# Reading a nanobody interface on glutathione peroxidase

A glutamate stands out at this site on Janthinobacterium glutathione peroxidase: it sits on a strand beside a hydrophobic patch, offering a nanobody both charge and hydrogen bonds. Every complex described here is modeled, and every binding outcome is predicted rather than measured.

Target sequence: MTPMNDTTTLPPLPDRLSIDPSSLYHVAAVFENDVGIRFNDKERLDVEEYCISERWIKVASTKSLDRRGRPLQIKLKGKVEAFYR

Starting nanobody: DVQLVESGGGLVQPGGSLRLSCAASGFTSSINLMGWFRQAPGKEREFIGAIRIGFGAIYYAISERGRFTISRDNSKNTLYLQMNSLRPEDTAVYYCAASTEYIPDLGIARNYSYWGQGTLVTVSS

The two are predicted to dock like this:
């Protein structure tokens, strides 16, 4: 009989979260699950970071690259909701 | 280490559809980015698109005209490439690639550390 009990409990979704493992706002345990983002009540699939209290998301454009060939990052202000799918 | 295995390639007629799969195994919890590339005979590897793990952000090369769709089954660590309206110029070996690091330049093949051995897609009458 294993003493294991609570490893399936979902961690609370933080106010700010980044997919970048080097970010102070990266929480690896959250990303063990499917996380979705709604921005202004519509789900977006292009989000790389969000902050609910500051009301923004960071998205990367696949149509625009900076001078080094990197996708342009854009901060969009609006209502942010995070959820587990 | 991460292992990637592509499947679903084959012979298909022009106008047809094909769905490729890429199964990831091993140390998969550290995968940050998964993508599709292809290489036609005598050409450099060409970026098709990629998904950043996490929120599911999906990026496509601008050369496709909405014919290809990338998706992922997070519970199975499987990446998909749905290809529609196939043309003879789509004939290539299709490769799955992955990185455990954050790569800003996600369309550059040499930035990906892990590669499958490829699956051949032939579009011919």
């Amino acid at each position: 009989m294993t003493p294991m009990n609570d490893t399936t409990t979902l961690p609370p979704l933080p106010d700010r979260l980044s997919i970048d493992p080097s970010s102070l706002y990266h929480v690896a345990a959250v990303f063990e699950n499917d996380v979705g983002i709604r921005f202004n009540d519509k789900e977006r699939l292009d989000v790389e970071e969000y902050c609910i209290s500051e009301r923004w998301i960071k998205v990367a454009s696949t149509k625009s690259l900076d001078r080094r060939g990197r996708p342009l990052q854009i901060k969009l202000k609006g209502k942010v909701e995070a959820f587990y799918r | 280490d991460v292992q990637l295995v592509e499947s679903g390639g084959g012979l298909v007629q022009p106008g047809g559809s094909l769905r490729l799969s890429c199964a990831a195994s091993g140390f998969t919890s550290s995968i940050n980015l998964m993508g599709w590339f292809r290489q036609a005979p005598g050409k450099e590897r060409e970026f098709i698109g990629a998904i950043r793990i996490g929120f599911g952000a999906i990026y496509y090369a601008i050369s496709e005209r909405g014919r290809f769709t990338i998706s992922r089954d997070n519970s199975k660590n499987t990446l998909y490439l749905q290809m529609n309206s196939l043309r003879p110029e789509d004939t290539a070996v299709y490769y799955c690639a992955a990185s455990t690091e954050y790569i800003p330049d996600l369309g550059i093949a040499r930035n990906y550390s892990y590669w499958g051995q490829g699956t051949l897609v032939t579009v011919s009458s």

Numbering is sequential along each chain, and all changes are in the binder. The glutamate, target E48, forms a salt bridge with binder R52 and hydrogen bonds with binder Y59 and Y102. In CDR2, F55 nestles among target L17, I19, F31, V35, I37, V47, E48 and Y50, while CDR3 reaches the target loop carrying R70 and P71. Each mutant is built on the best design so far, called the reference.

## R52K, I53F, F55Y and Y59M

If the binder takes on these changes, engagement will likely be impaired. No reliable pose emerges, so the cause is uncertain, though methionine cannot reproduce Y59's hydroxyl bond to target E48.

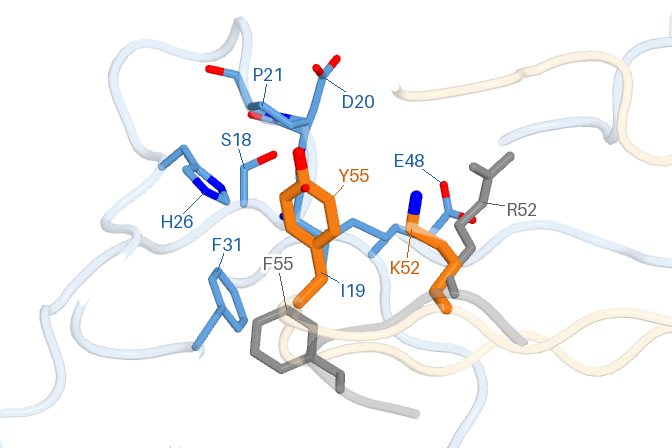
F55Y and R52K, overlaid on the reference pose near target I19, F31 and E48, with old side chains gray, new ones orange and target residues blue. These views use one predicted model apiece and draw its polar contacts as dashes; the discussion ignores those that don't recur across predictions.

## F55W, A57F, Y59T and P104Y

When these changes enter the reference, predicted binding weakens. The mutant cannot be placed with confidence. Larger rings at 55 and 57 may crowd CDR2 against the target, but no change is tested alone.

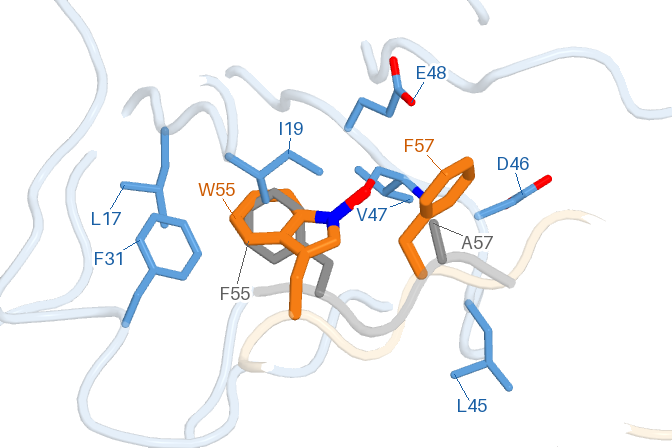
F55W and A57F near target I19, F31 and D46.

## R52W, G54R, Y59M and P104T

With this set applied, contact with the target should weaken. The new contacts are unresolved, but the side chains behind R52's salt bridge and Y59's hydrogen bond to target E48 are gone.

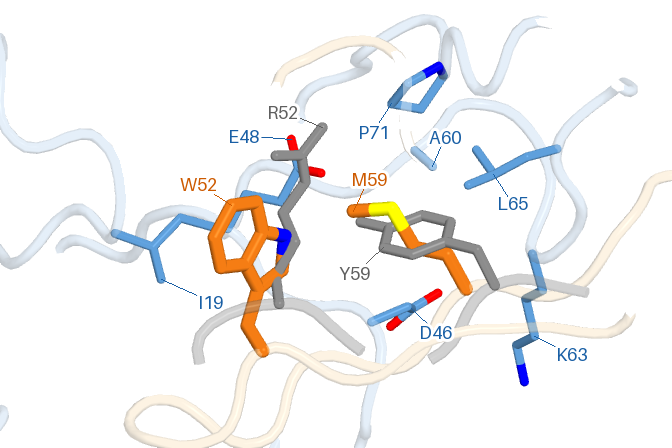
Y59M and R52W near target I19, E48 and A60.

## A57R

The prediction for A57R is impaired binding. A57 rests against target D46 and makes a backbone hydrogen bond with target L45. Arginine yields no settled pose, suggesting that its length is a problem despite the acidic neighbor.

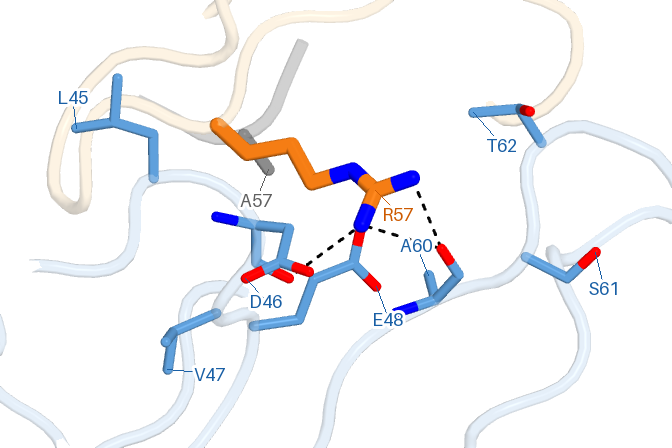
A57R near target L45, D46 and E48.

## A57G

If the binder takes on A57G, engagement will likely be preserved. Glycine keeps the backbone bond to target L45 but loses the packing against target D46, so alanine's methyl seems to add little. The starting design remains the reference.

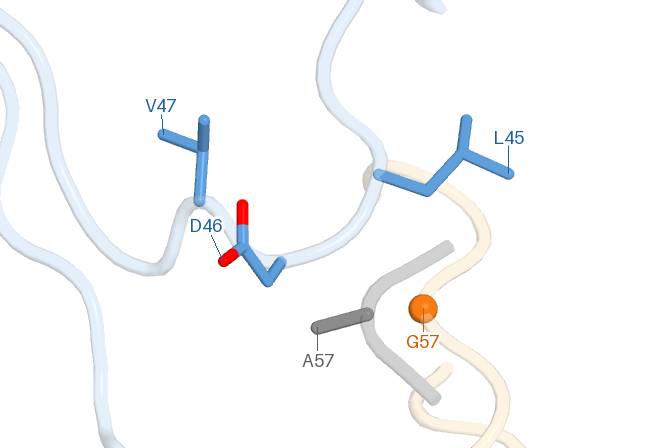
A57G beside target L45, D46 and V47.

## R52Y, G54F, G56L and Y102H

Introducing these changes weakens modeled binding, and the pose is uncertain. Both replaced glycines lie close to the target, where bulk may not fit, and R52 and Y102 are both partners of target E48.

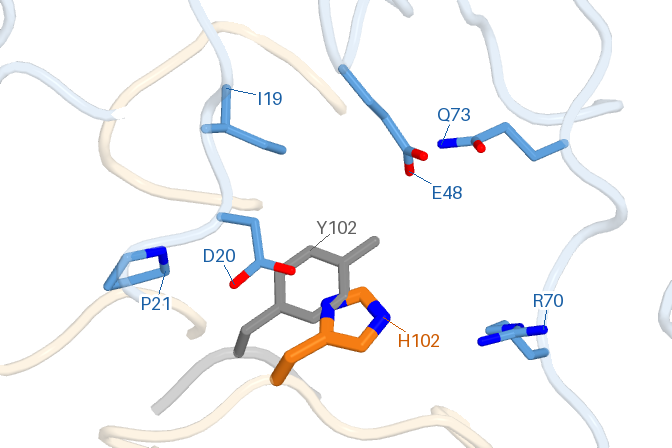
Y102H near target I19, D20, E48 and Q73.

## A57T

When A57T is applied, contact should strengthen greatly. Threonine still leans on target D46 and adds a hydrogen bond to the backbone of target V47. It plausibly suits this spot by supplying a hydroxyl that alanine and glycine lack, without arginine's length.

The backbones of binder G54, F55 and I58 gain hydrogen bonds to target V35, R85 and L45, respectively, the last replacing the bond from position 57. R52 loses its salt bridge, and D105 its packing against target R70. This mutant becomes the reference.

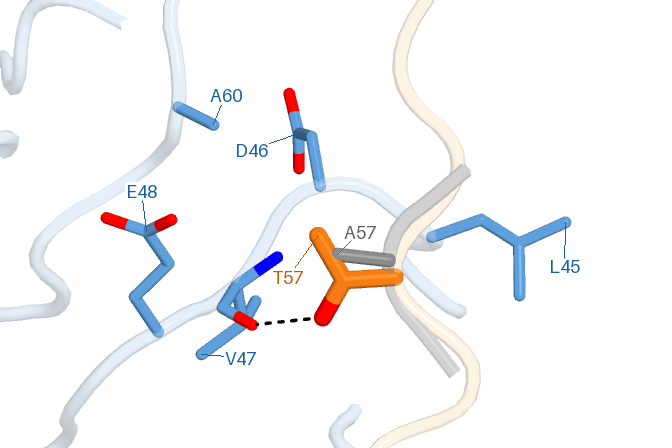
A57T beside target L45, D46 and V47.

## F55Y

The prediction for F55Y is severely impaired binding. The ring keeps its neighbors and even gains a hydrogen bond to the backbone of target L17, while binder I58 loses its packing against target L45. Burying a hydroxyl in this largely hydrophobic pocket may cost more than the new bond repays.

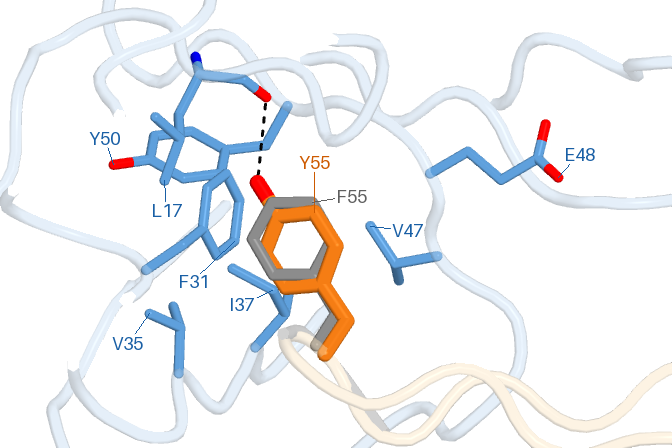
F55Y among target L17, F31, V35 and Y50.

## F55W, I58Y, D105Y and I108R

With these changes, engagement will likely be much impaired. No dependable pose is found. Tryptophan may overfill the pocket, D105Y removes a salt bridge to target R70, and I108R puts positive charge where isoleucine touches target R68.

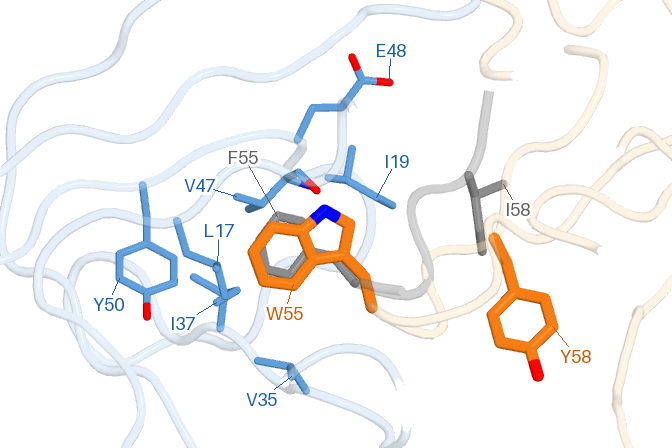
F55W and I58Y near target L17, V35 and V47.

## T57P, I58L, E101Y and Y102F

When this set enters the reference, predicted binding falls sharply, leaving no trustworthy pose. Proline cannot make T57's hydrogen bond to target V47, a plausible cause, though the other changes may contribute.

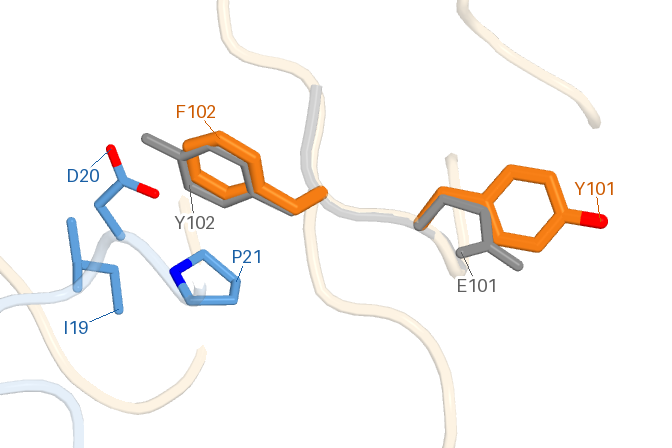
Y102F and E101Y, overlaid on the reference pose near target I19, D20 and P21.

## T57A, P104D, R110S and N111D

Once these changes are applied, contact should weaken greatly. The mutant's placement is unclear. R110 and N111 have no steady target partners in the reference, whereas T57A undoes the earlier gain, making it the natural suspect.

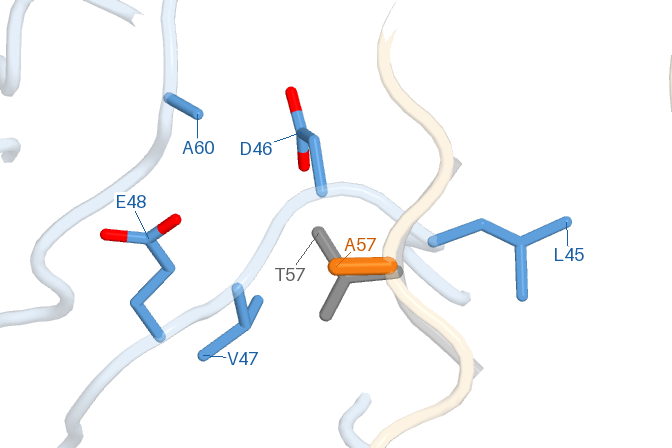
T57A beside target L45, D46 and V47.

## R52Y, I53Y, G54Y and I108V

The computed result is much poorer binding. Y54 reaches target I19, H26 and F31 but gives up glycine's backbone bond to target V35. CDR3 also loosens around target R68 and G69, so the damage may come from either loop.

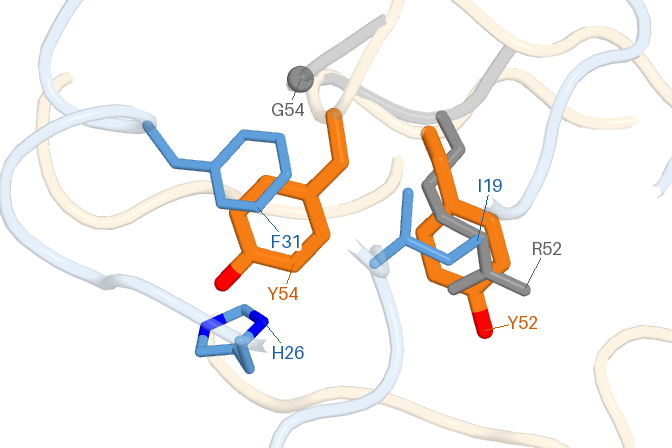
G54Y and R52Y near target I19, H26 and F31.

## N32T, I58L, P104D and D105P

If the binder takes on these changes, engagement will likely be enhanced. L58 retains the backbone bond and packing with target L45, binder T57 now also rests on target V47, and T32 has no steady contact.

D104 lies against target R70, perhaps offsetting the salt bridge that D105P removes. Other contacts disappear too, including binder F47's with target L65, so the contacts do not fully explain the gain. This mutant becomes the reference.

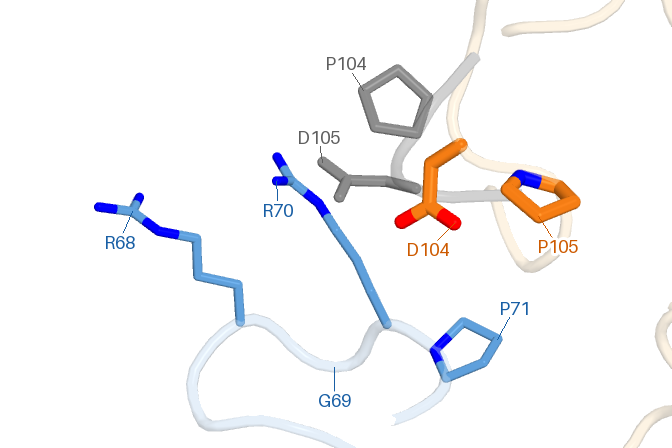
P104D and D105P beside target R68, G69, R70 and P71.

## G54V

When G54V is introduced, predicted binding drops steeply. Valine touches target I19 and F31, but the backbone bond to target V35 is lost, as it is with tyrosine. Glycine probably permits a backbone shape or close approach that these side chains prevent. Binder R65 also ends up near the like-charged target K63.

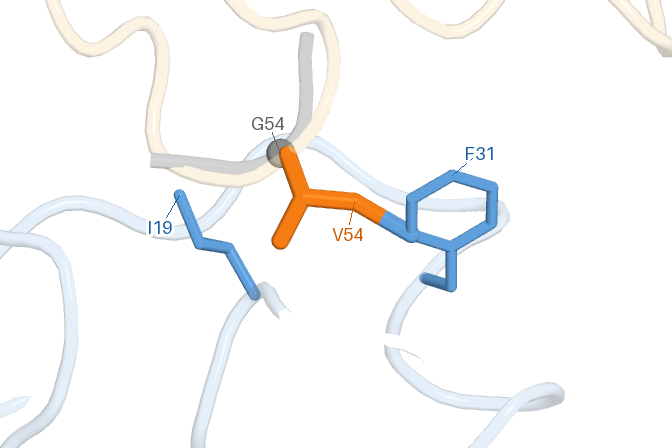
G54V near target I19 and F31.

## S30R, D104Y, A109P and R110S

With this set applied, contact should strengthen. Y104 covers target P71 as well as R70, and an aromatic face suits both proline and arginine. Binder P105 and Y102 gain packing with target G69 and I19, respectively, while binder R52, T57 and L106 lose some.

The other changed residues make no steady contact, so D104Y is the likeliest contributor, though it is not isolated. The whole set carries forward.

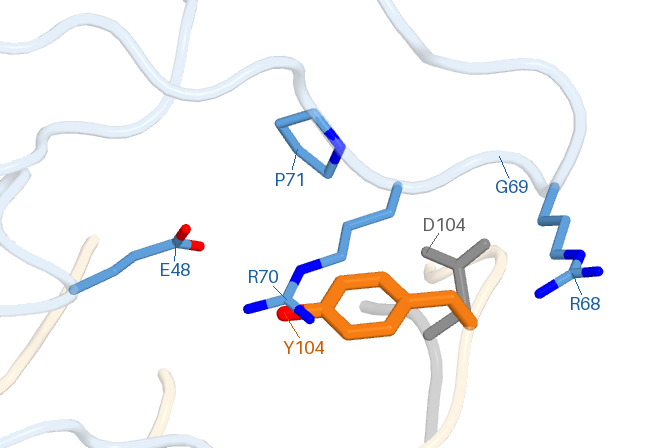
D104Y near target E48, R70 and P71.

## G54W, F55W, Y59W and Y104L

The prediction here is greatly impaired binding, with no convincing pose. The tryptophans may disrupt G54's bond to target V35, F55's fit and Y59's bond to target E48, while leucine removes the ring beside target R70 and P71.

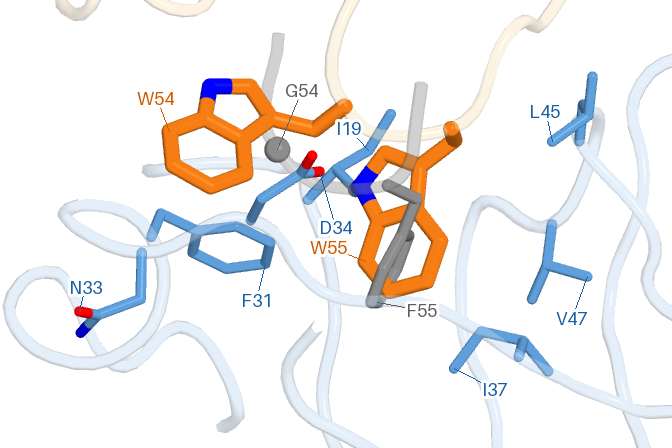
F55W and G54W near target I19, F31 and I37.

## R52E, F55L, G56N and Y102H

If the binder takes on this set, engagement will likely suffer badly. Without a reliable pose the reasons stay tentative: leucine may underfill the pocket, and histidine may not reproduce Y102's hydrogen bond to target R70.

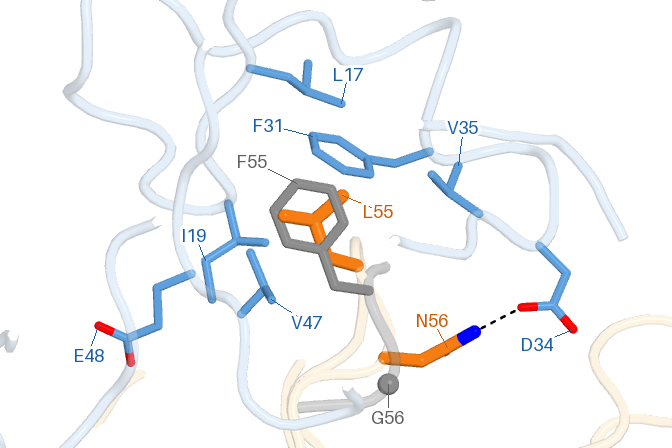
F55L and G56N near target L17, F31, V35 and V47.

## What the predictions favor

The best design is the mutant that adds S30R, D104Y, A109P and R110S, and its predicted binding is far better than the starting nanobody's. Relative to the start, it carries S30R, N32T, A57T, I58L, P104Y, D105P, A109P and R110S, and its interface is modeled with confidence.

Final nanobody: DVQLVESGGGLVQPGGSLRLSCAASGFTSRITLMGWFRQAPGKEREFIGAIRIGFGTLYYAISERGRFTISRDNSKNTLYLQMNSLRPEDTAVYYCAASTEYIYPLGIPSNYSYWGQGTLVTVSS

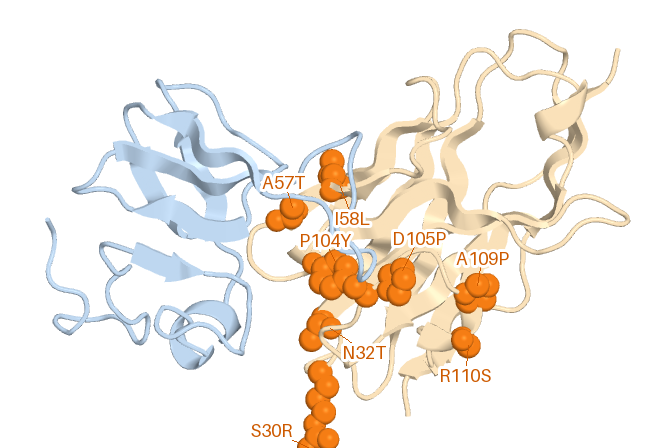
The final complex, with the target pale blue, the binder pale orange and side chains that differ from the start as orange spheres.

The predictions favor a CDR2 that fills the target's hydrophobic pocket and bonds to the strands beside it. That means glycine at 54, phenylalanine at 55 and a small hydroxyl-bearing threonine at 57. Leucine or isoleucine at 58 lies against target L45, and tyrosine at 59 bonds to target E48.

Around this core, the favored design sets Y102 against target I19, D20, P21 and R70, and Y104 against target R70 and P71. Framework R72 and N74 engage target D34, and framework I62 touches target L65, though no mutant tests these positions.

The predictions argue against added bulk at 54, a hydroxyl on the ring at 55 and arginine at 57. Tryptophan or leucine at 55 also fares poorly, though only in combination with other changes. Extra contacts seem worth having only when they leave the pocket's fit and the neighboring backbone bonds intact.